The target is the outer membrane protein and related peptidoglycan-associated (lipo)protein from Pseudomonadota.

Target sequence: MITVHFSADALFGFDQATLRPEAIRELDDFLNQIRNTQFERIRVVGHTDRLGSEAYNLDLSQRRAQAVSAYLVRGGVPATSVSSTGAGESSPVTAPGDCRGNRATPSLIACLQPDRRVEVEVEARRLAAP

Starting nanobody, numbered sequentially along its chain: EVQLVESGGGLVQAGGSLGLSCSASGLTISDYSMGWYRQAPGKQREFVARIFSGSMRAYADTVKGRFTISRDNAKNTVYLQMNSLKPEDTAVYYCSSQYNNGRLYWGQGTLVTVSS

Co-folded model of the target and the binder:
């Protein structure tokens, strides 16, 4: 099991779930990496930072995960092998004390960037070994 | 001649943190996929993390959420920040470089020991 991590800021515009042109390059690179592997399942999970409401972030993360999974399916991944889920703000990678405050200042937004991500979990029979 | 030199290994207590560095010479890291692998005594070398040219990073499930790979292209150096370390993270850590799924180059390794 390998988790591939993409920055949500690299894939989407602010508060958007439409893939940016730069996202196409990154997702095509991912598709090229898995083209030579045998995989059974791909699970796409969207994540947000804690700014904004829980309900809003859950919906945004779900829509972002769906956009990525749809792109992978169009790129040749069998639809039956792909699932998508939004986790909203529930699984941060930043620690509770790392990014203080609740105001969306430029510094806080930058500090929380690692939480704004899409994770792609690949369950493969054979991934490229070292 | 390509050389990858790891540093930053040592002894650390469980729950602690350690940062590893990999200095490259003879290649420009921005042109390569750079990675970290590890090998515990008596075990096969296993994938830890890899960094690509864009925002894409790959992590083994055993380190997801605890380890972060990064790079500084100006210093030609790749990093592995290891947090919430566990005794099972004890291993020799190797830096690797790869161009377009070609030959892997390896460093000499740096030992990380995590005590309980």
């Amino acid at each position: 099991m390998i988790t591939v991590h993409f920055s949500a800021d690299a894939l989407f515009g602010f508060d958007q779930a439409t893939l940016r042109p730069e996202a196409i390059r990154e997702l095509d690179d991912f598709l090229n990496q898995i083209r030579n592997t045998q995989f059974e399942r791909i699970r796409v999970v969207g994540h947000t930072d804690r700014l904004g409401s829980e309900a809003y972030n859950l919906d945004l993360s779900q829509r972002r995960a769906q956009a990525v999974s749809a792109y992978l399916v169009r790129g040749g991944v069998p639809a039956t092998s792909v699932s998508s889920t939004g986790a909203g703000e529930s699984s941060p990678v930043t620690a509770p004390g790392d990014c203080r405050g609740n105001r969306a200042t430029p510094s806080l937004i930058a500090c929380l960037q690692p939480d704004r991500r899409v994770e792609v979990e690949v369950e493969a029979r054979r991934l490229a070994a070292p | 001649e390509v050389q990858l030199v790891e540093s930053g290994g040592g002894l650390v207590q469980a729950g602690g943190s350690l940062g590893l560095s990999c200095s490259a010479s003879g290649l420009t890291i921005s042109d390569y996929s750079m990675g970290w692998y590890r090998q515990a005594p008596g075990k096969q070398r296993e994938f830890v993390a890899r960094i690509f040219s864009g925002s894409m990073r790959a992590y083994a499930d055993t380190v997801k959420g605890r380890f972060t790979i990064s790079r500084d292209n100006a210093k030609n150096t790749v990093y592995l920040q290891m947090n919430s370390l566990k005794p099972e993270d004890t291993a020799v850590y190797y830096c690797s470089s790869q161009y377009n799924n070609g030959r892997l180059y390896w460093g000499q390794g740096t030992l990380v020991t995590v005590s309980s």

All structures and binding effects described here were computed, and none was measured.

The first mutant changed Y to Q at position 59, in the nanobody's CDR2, and predicted binding was unchanged. Both residues made a backbone-to-backbone hydrogen bond with T3 in a target strand, which needs no particular side chain. Binder R57 also came to rest against target H5, without benefit, so the starting design remained the parent sequence, the best so far.

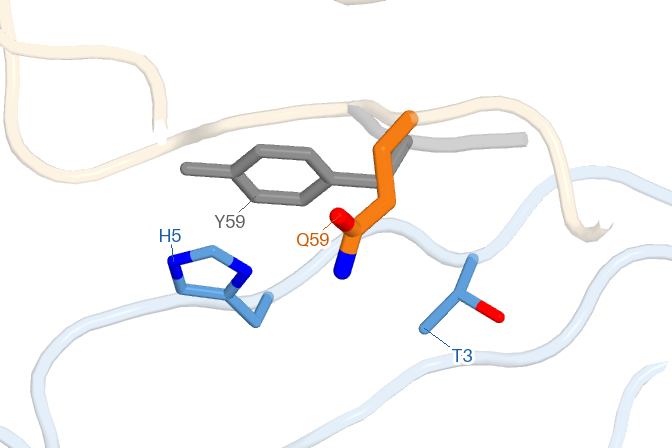
Y to Q at position 59 beside target T3 and H5, with the old side chain gray, the new one orange and target residues blue. These views use one predicted model apiece and draw its polar contacts as dashes; the text follows the consensus of the predictions, so the two can differ.

Changing S to T at position 55, also in CDR2, made no appreciable difference to the ranking. Threonine kept serine's hydrogen bonds to target E26 and the backbone of target S7. Its extra methyl group seemed merely tolerated, despite added packing against target A10 and E26.

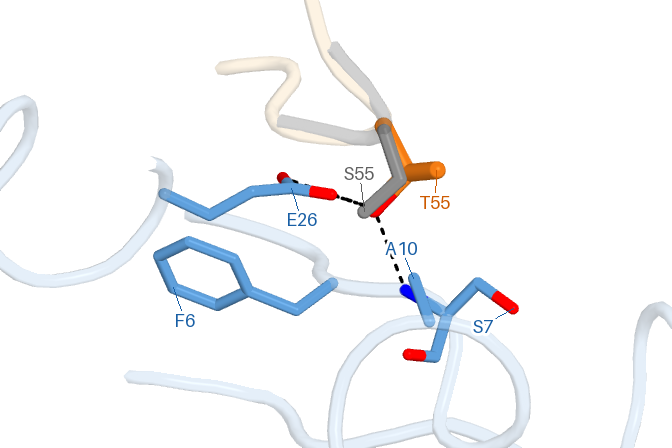
S to T at position 55, with target F6, S7, A10 and E26.

With R to I at position 57, predicted binding was sharply reduced. The arginine had paired its backbone with that of target H5, whereas the mutant could not be placed reliably on the target. Isoleucine usually suits a strand, so that pairing does not explain the loss.

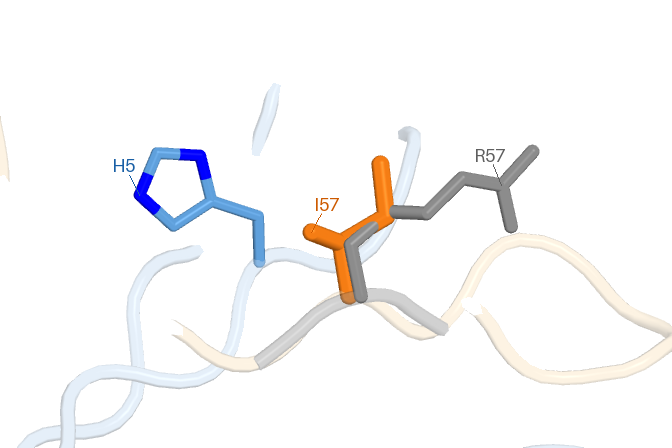
R to I at position 57, with target H5.

N to Q at position 101, in CDR3, ranked better. Asparagine had only grazed target Q33, while glutamine hydrogen-bonded to the backbone of N32 in the same target helix. The extra methylene probably gave the amide the reach it needed. This mutant became the parent sequence.

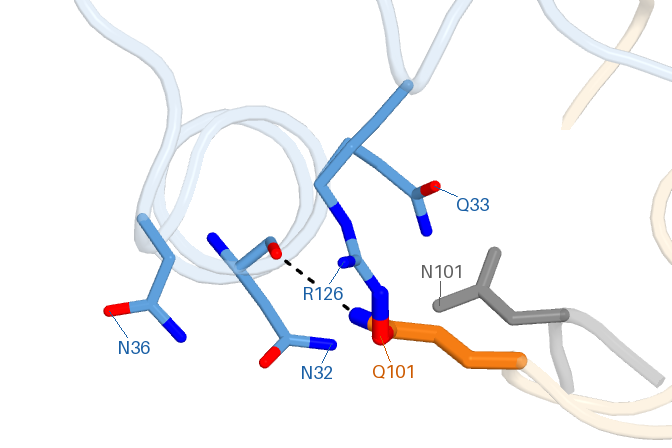
N to Q at position 101, with target N32, Q33, N36 and R126.

R to V at position 50, in CDR2, scored far below the parent sequence. The arginine had only brushed target L127 and A129, yet with valine no dependable complex emerged. Such light contacts could hardly account for the size of the loss.

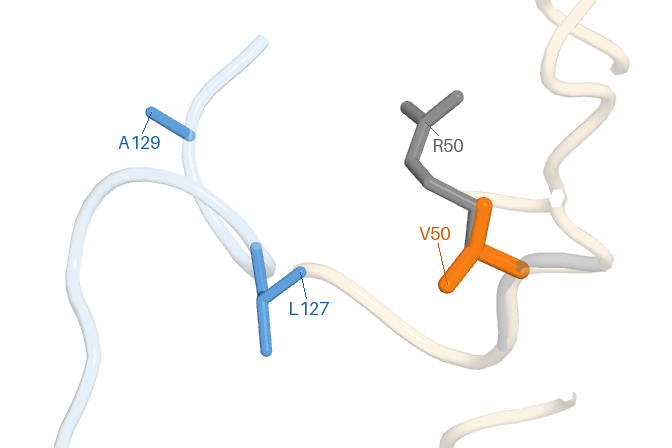
R to V at position 50, laid onto the earlier design's pose, with target L127 and A129.

R to A at position 50 also brought a large predicted loss and left the binding mode uncertain. Both replacements were short and nonpolar, suggesting that arginine's length or charge mattered more than its faint contacts implied.

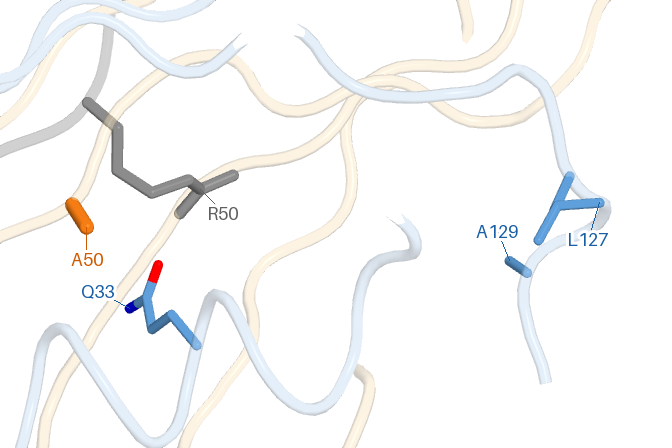
R to A at position 50, with target Q33, L127 and A129.

Substituting A to M at position 58, in CDR2, improved predicted binding. Alanine had hardly reached target I2, T3 and V4, but methionine packed against both V4 on the target strand and Q33 on the helix. Its long, flexible side chain plausibly filled spare room between the two. M58 joined Q101 in the parent sequence.

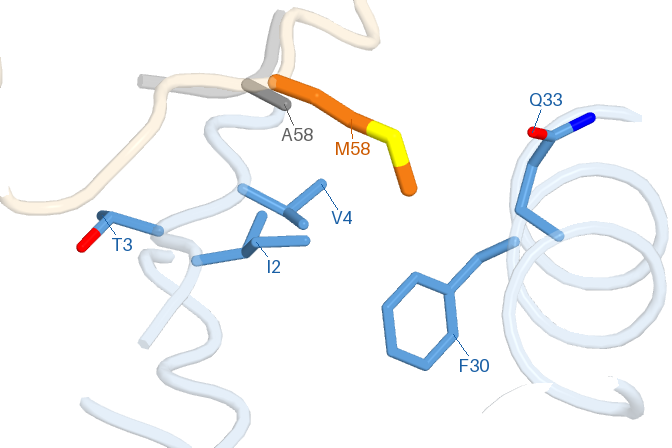
A to M at position 58, with target I2, T3, V4, F30 and Q33.

F to H at position 52, in CDR2, ranked much worse. Histidine still lay against target Q33, as phenylalanine had, and added a hydrogen bond to target D29. That bond apparently did not make up for exchanging a hydrophobic ring for a smaller, polar one.

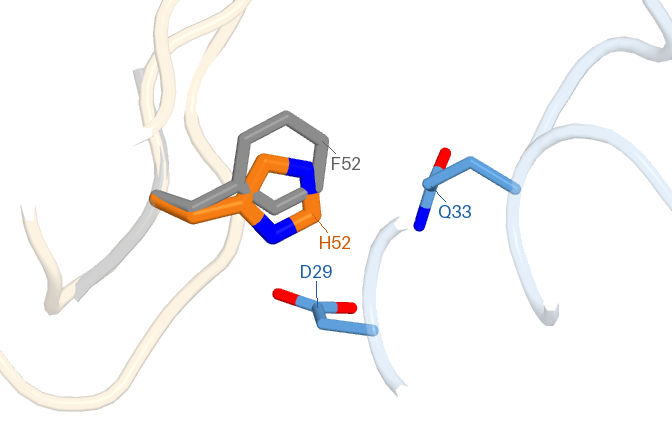
F to H at position 52, with target D29 and Q33.

The next mutant combined R to K at position 57 with Q to E at position 98, in CDR3, and scored below the parent sequence. Lysine preserved the positive charge and the backbone bond to target H5, and neither residue at 98 touched the target consistently. The contacts therefore offered no explanation, and either substitution could have been responsible.

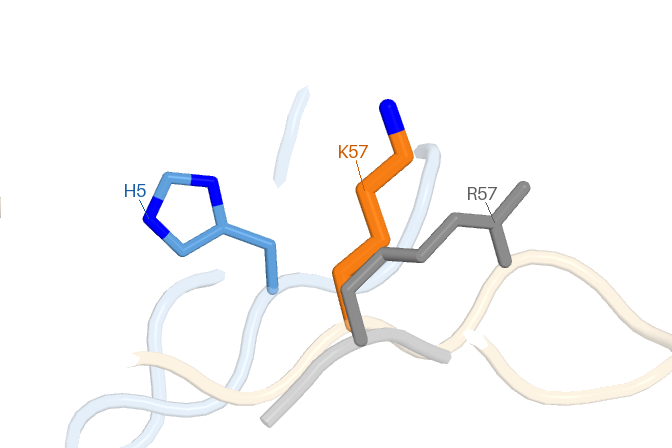
R to K at position 57, with target H5.

Together, R to Y at position 57 and Q to R at position 98 were expected to hurt binding badly. The parent's backbone pairing with target H5 gave way to an uncertain placement of the whole nanobody. Position 57 was the likelier cause, since binder Q98 had no stable contact, but this mutant did not separate the two.

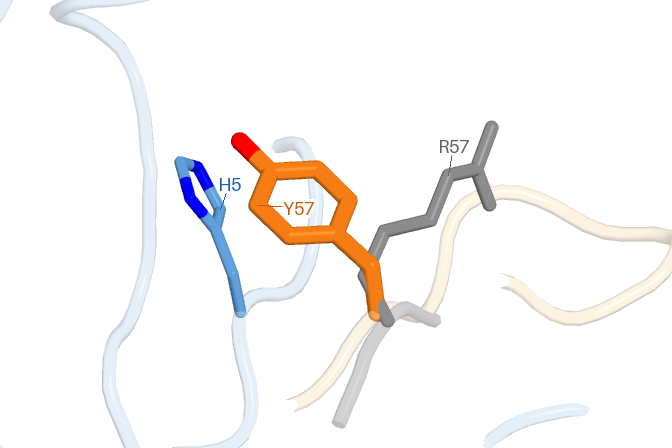
R to Y at position 57, with target H5.

S to R at position 55 greatly reduced predicted binding. Serine had hydrogen-bonded to target S7 and E26, and arginine gave no convincing pose, although a nearby glutamate might seem a natural partner. Given that threonine was tolerated, the site probably required a small side chain, perhaps with a hydroxyl.

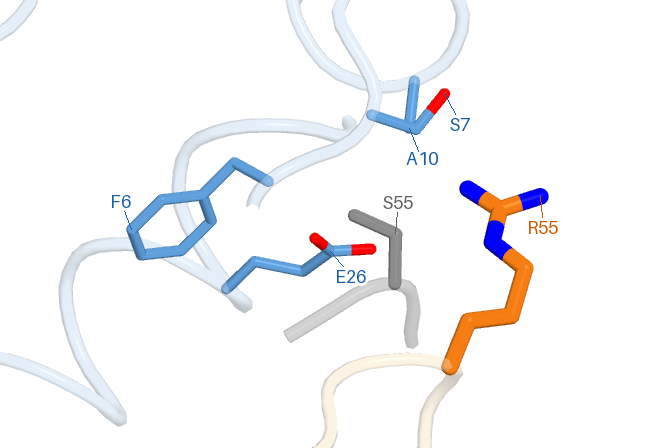
S to R at position 55, with target F6, S7, A10 and E26.

L to I at position 104, in CDR3, ranked level with the parent sequence. Leucine had rested on P130, the last residue of the target chain, and isoleucine made no lasting contact. That packing therefore seemed to contribute little.

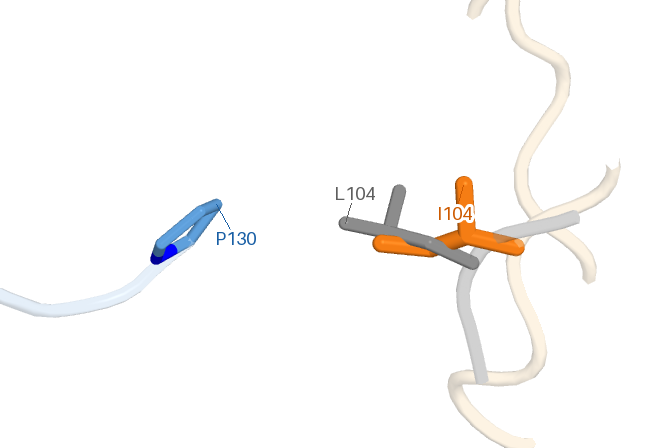
L to I at position 104, with target P130.

A mutant carrying M to W at position 56, in CDR2, and Q to T at position 101 scored far below the parent sequence. Methionine had nestled among target V4, F6, D29 and F30, with its backbone bonded to target E26, while binder Q101 by then only skimmed target N32 and Q33. The mutant had no reliable pose. Tryptophan may have been too bulky for this pocket, though a contribution from threonine could not be excluded.

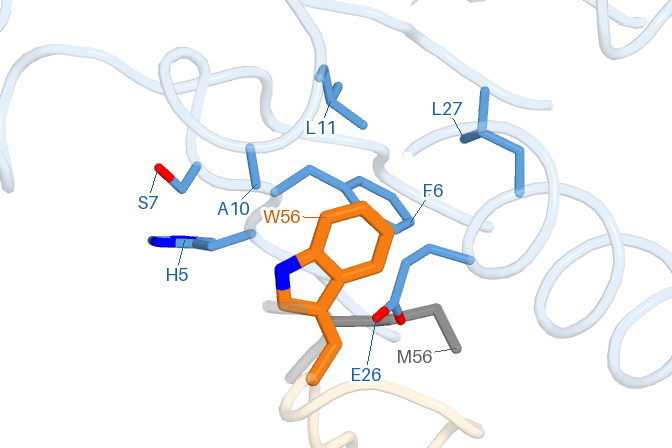
M to W at position 56, with target H5, F6, S7, A10, L11, E26 and L27.

Predicted binding held steady with Y to H at position 59 and L to I at position 104. Histidine kept the backbone bond to target T3 but lost the packing that tyrosine now made against target H5, and isoleucine only grazed target P130. Both positions again appeared permissive.

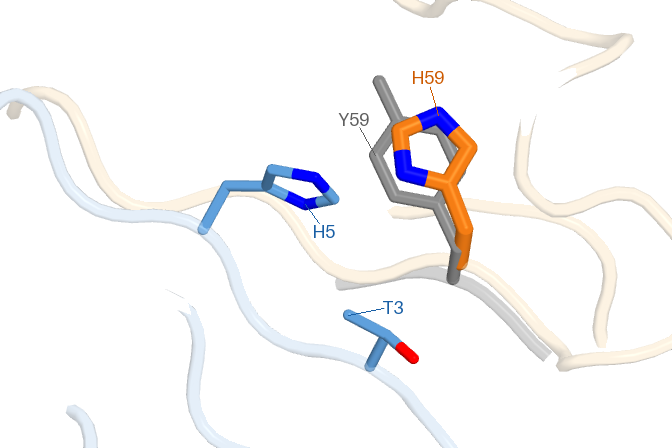
Y to H at position 59, with target T3 and H5.

Pairing Y to F at position 59 with L to R at position 104 gave a predicted gain. Phenylalanine retained tyrosine's backbone bond to target T3 and its packing on target H5. Arginine lay against target P130, as leucine had, and also hydrogen-bonded to its backbone. That new bond was a plausible source of the gain, but neither substitution was tested alone. Both entered the parent sequence.

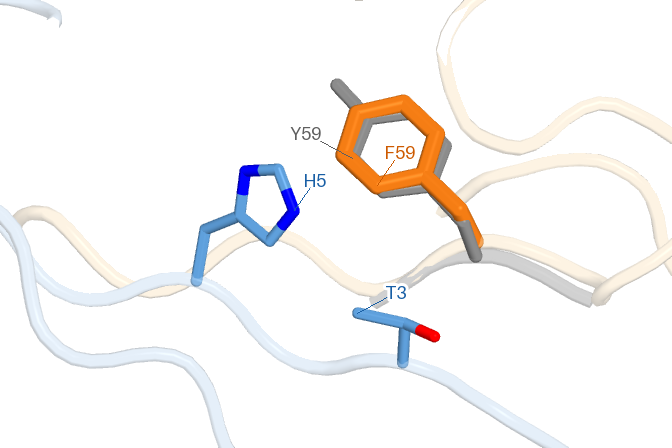
Y to F at position 59, with target T3 and H5.

F to Q at position 52 with R to E at position 57 ranked far worse. Glutamine traded phenylalanine's packing on target Q33 for a hydrogen bond to target D29. Glutamate kept the backbone bond to target H5 but reversed the charge. Earlier single substitutions had marked both positions as sensitive, so either or both could have caused the loss.

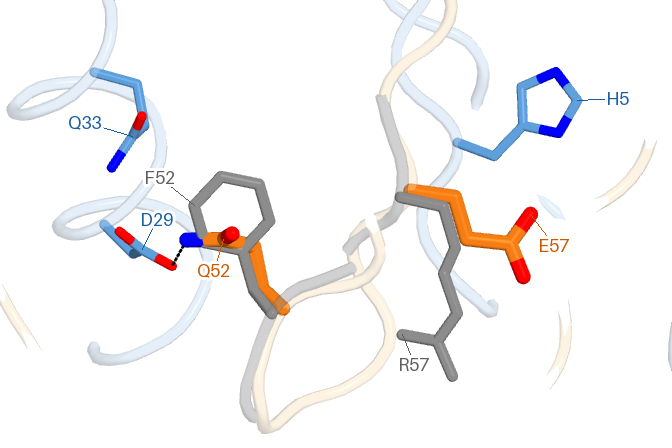
R to E at position 57 and F to Q at position 52, with target H5, D29 and Q33.

For M to N at position 56, the predicted loss was large, and no credible complex was found. Asparagine is short and polar, and probably could not replace methionine's packing against target V4, F6 and F30. Together with the tryptophan mutant, this suggested that the pocket selected for both shape and hydrophobicity.

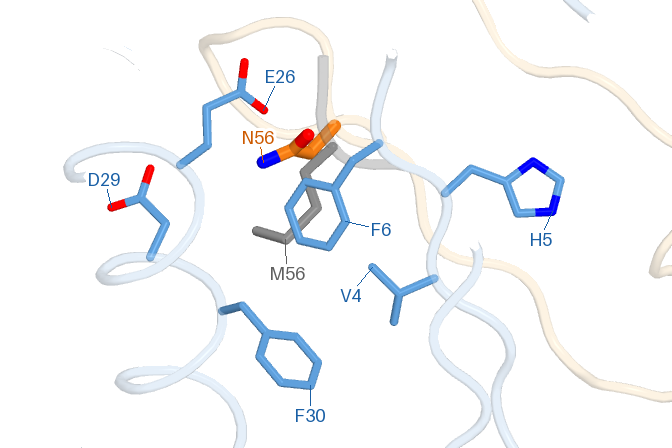
M to N at position 56, laid onto the earlier design's pose, with target V4, H5, F6, E26, D29 and F30.

The best design overall carried M58, F59, Q101 and R104. It ranked far better than the starting nanobody, and its interface was predicted with moderate confidence. In that complex binder R50 hydrogen-bonded to target Q33, a possible clue to its importance, whereas binder Q101 was not among the firm contacts.

Final sequence: EVQLVESGGGLVQAGGSLGLSCSASGLTISDYSMGWYRQAPGKQREFVARIFSGSMRMFADTVKGRFTISRDNAKNTVYLQMNSLKPEDTAVYYCSSQYNQGRRYWGQGTLVTVSS

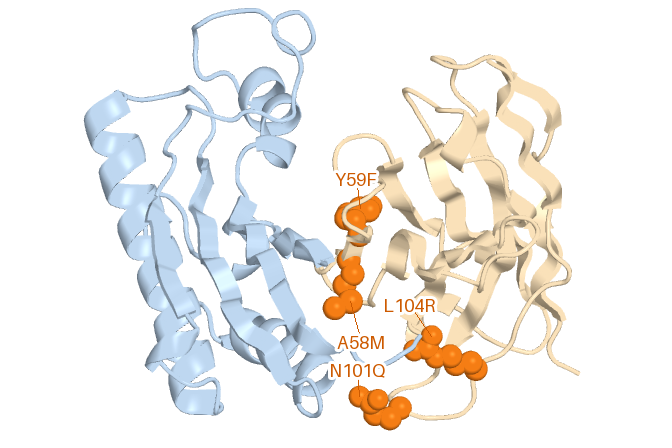
The whole final complex, with the target pale blue, the binder pale orange and side chains that differ from the start as orange spheres.

Overall, the predictions favored a binder that ran along the target's N-terminal strand, pairing the backbones of binder positions 57, 59 and 61 with target H5, T3 and M1. Framework residues, never varied, added to this, with F47 against target I2 and K64 in a salt bridge with target E121. Between the target's strand and helix, the preference was for flexible, hydrophobic methionines at binder positions 56 and 58, supported by phenylalanine at 52 and a small hydroxyl side chain at 55. Arginine was favored at 50 and 57, for reasons the contacts only partly revealed. Position 59 accepted varied side chains, while glutamine at 101 and possibly arginine at 104 were expected to help by reaching target backbone.

The predictions argued against short nonpolar residues at binder position 50, replacing the arginine at 57, bulk at 55, and a short polar or probably a much larger residue at 56. They also disfavored a polar residue at 52, even one that gained a hydrogen bond to the target.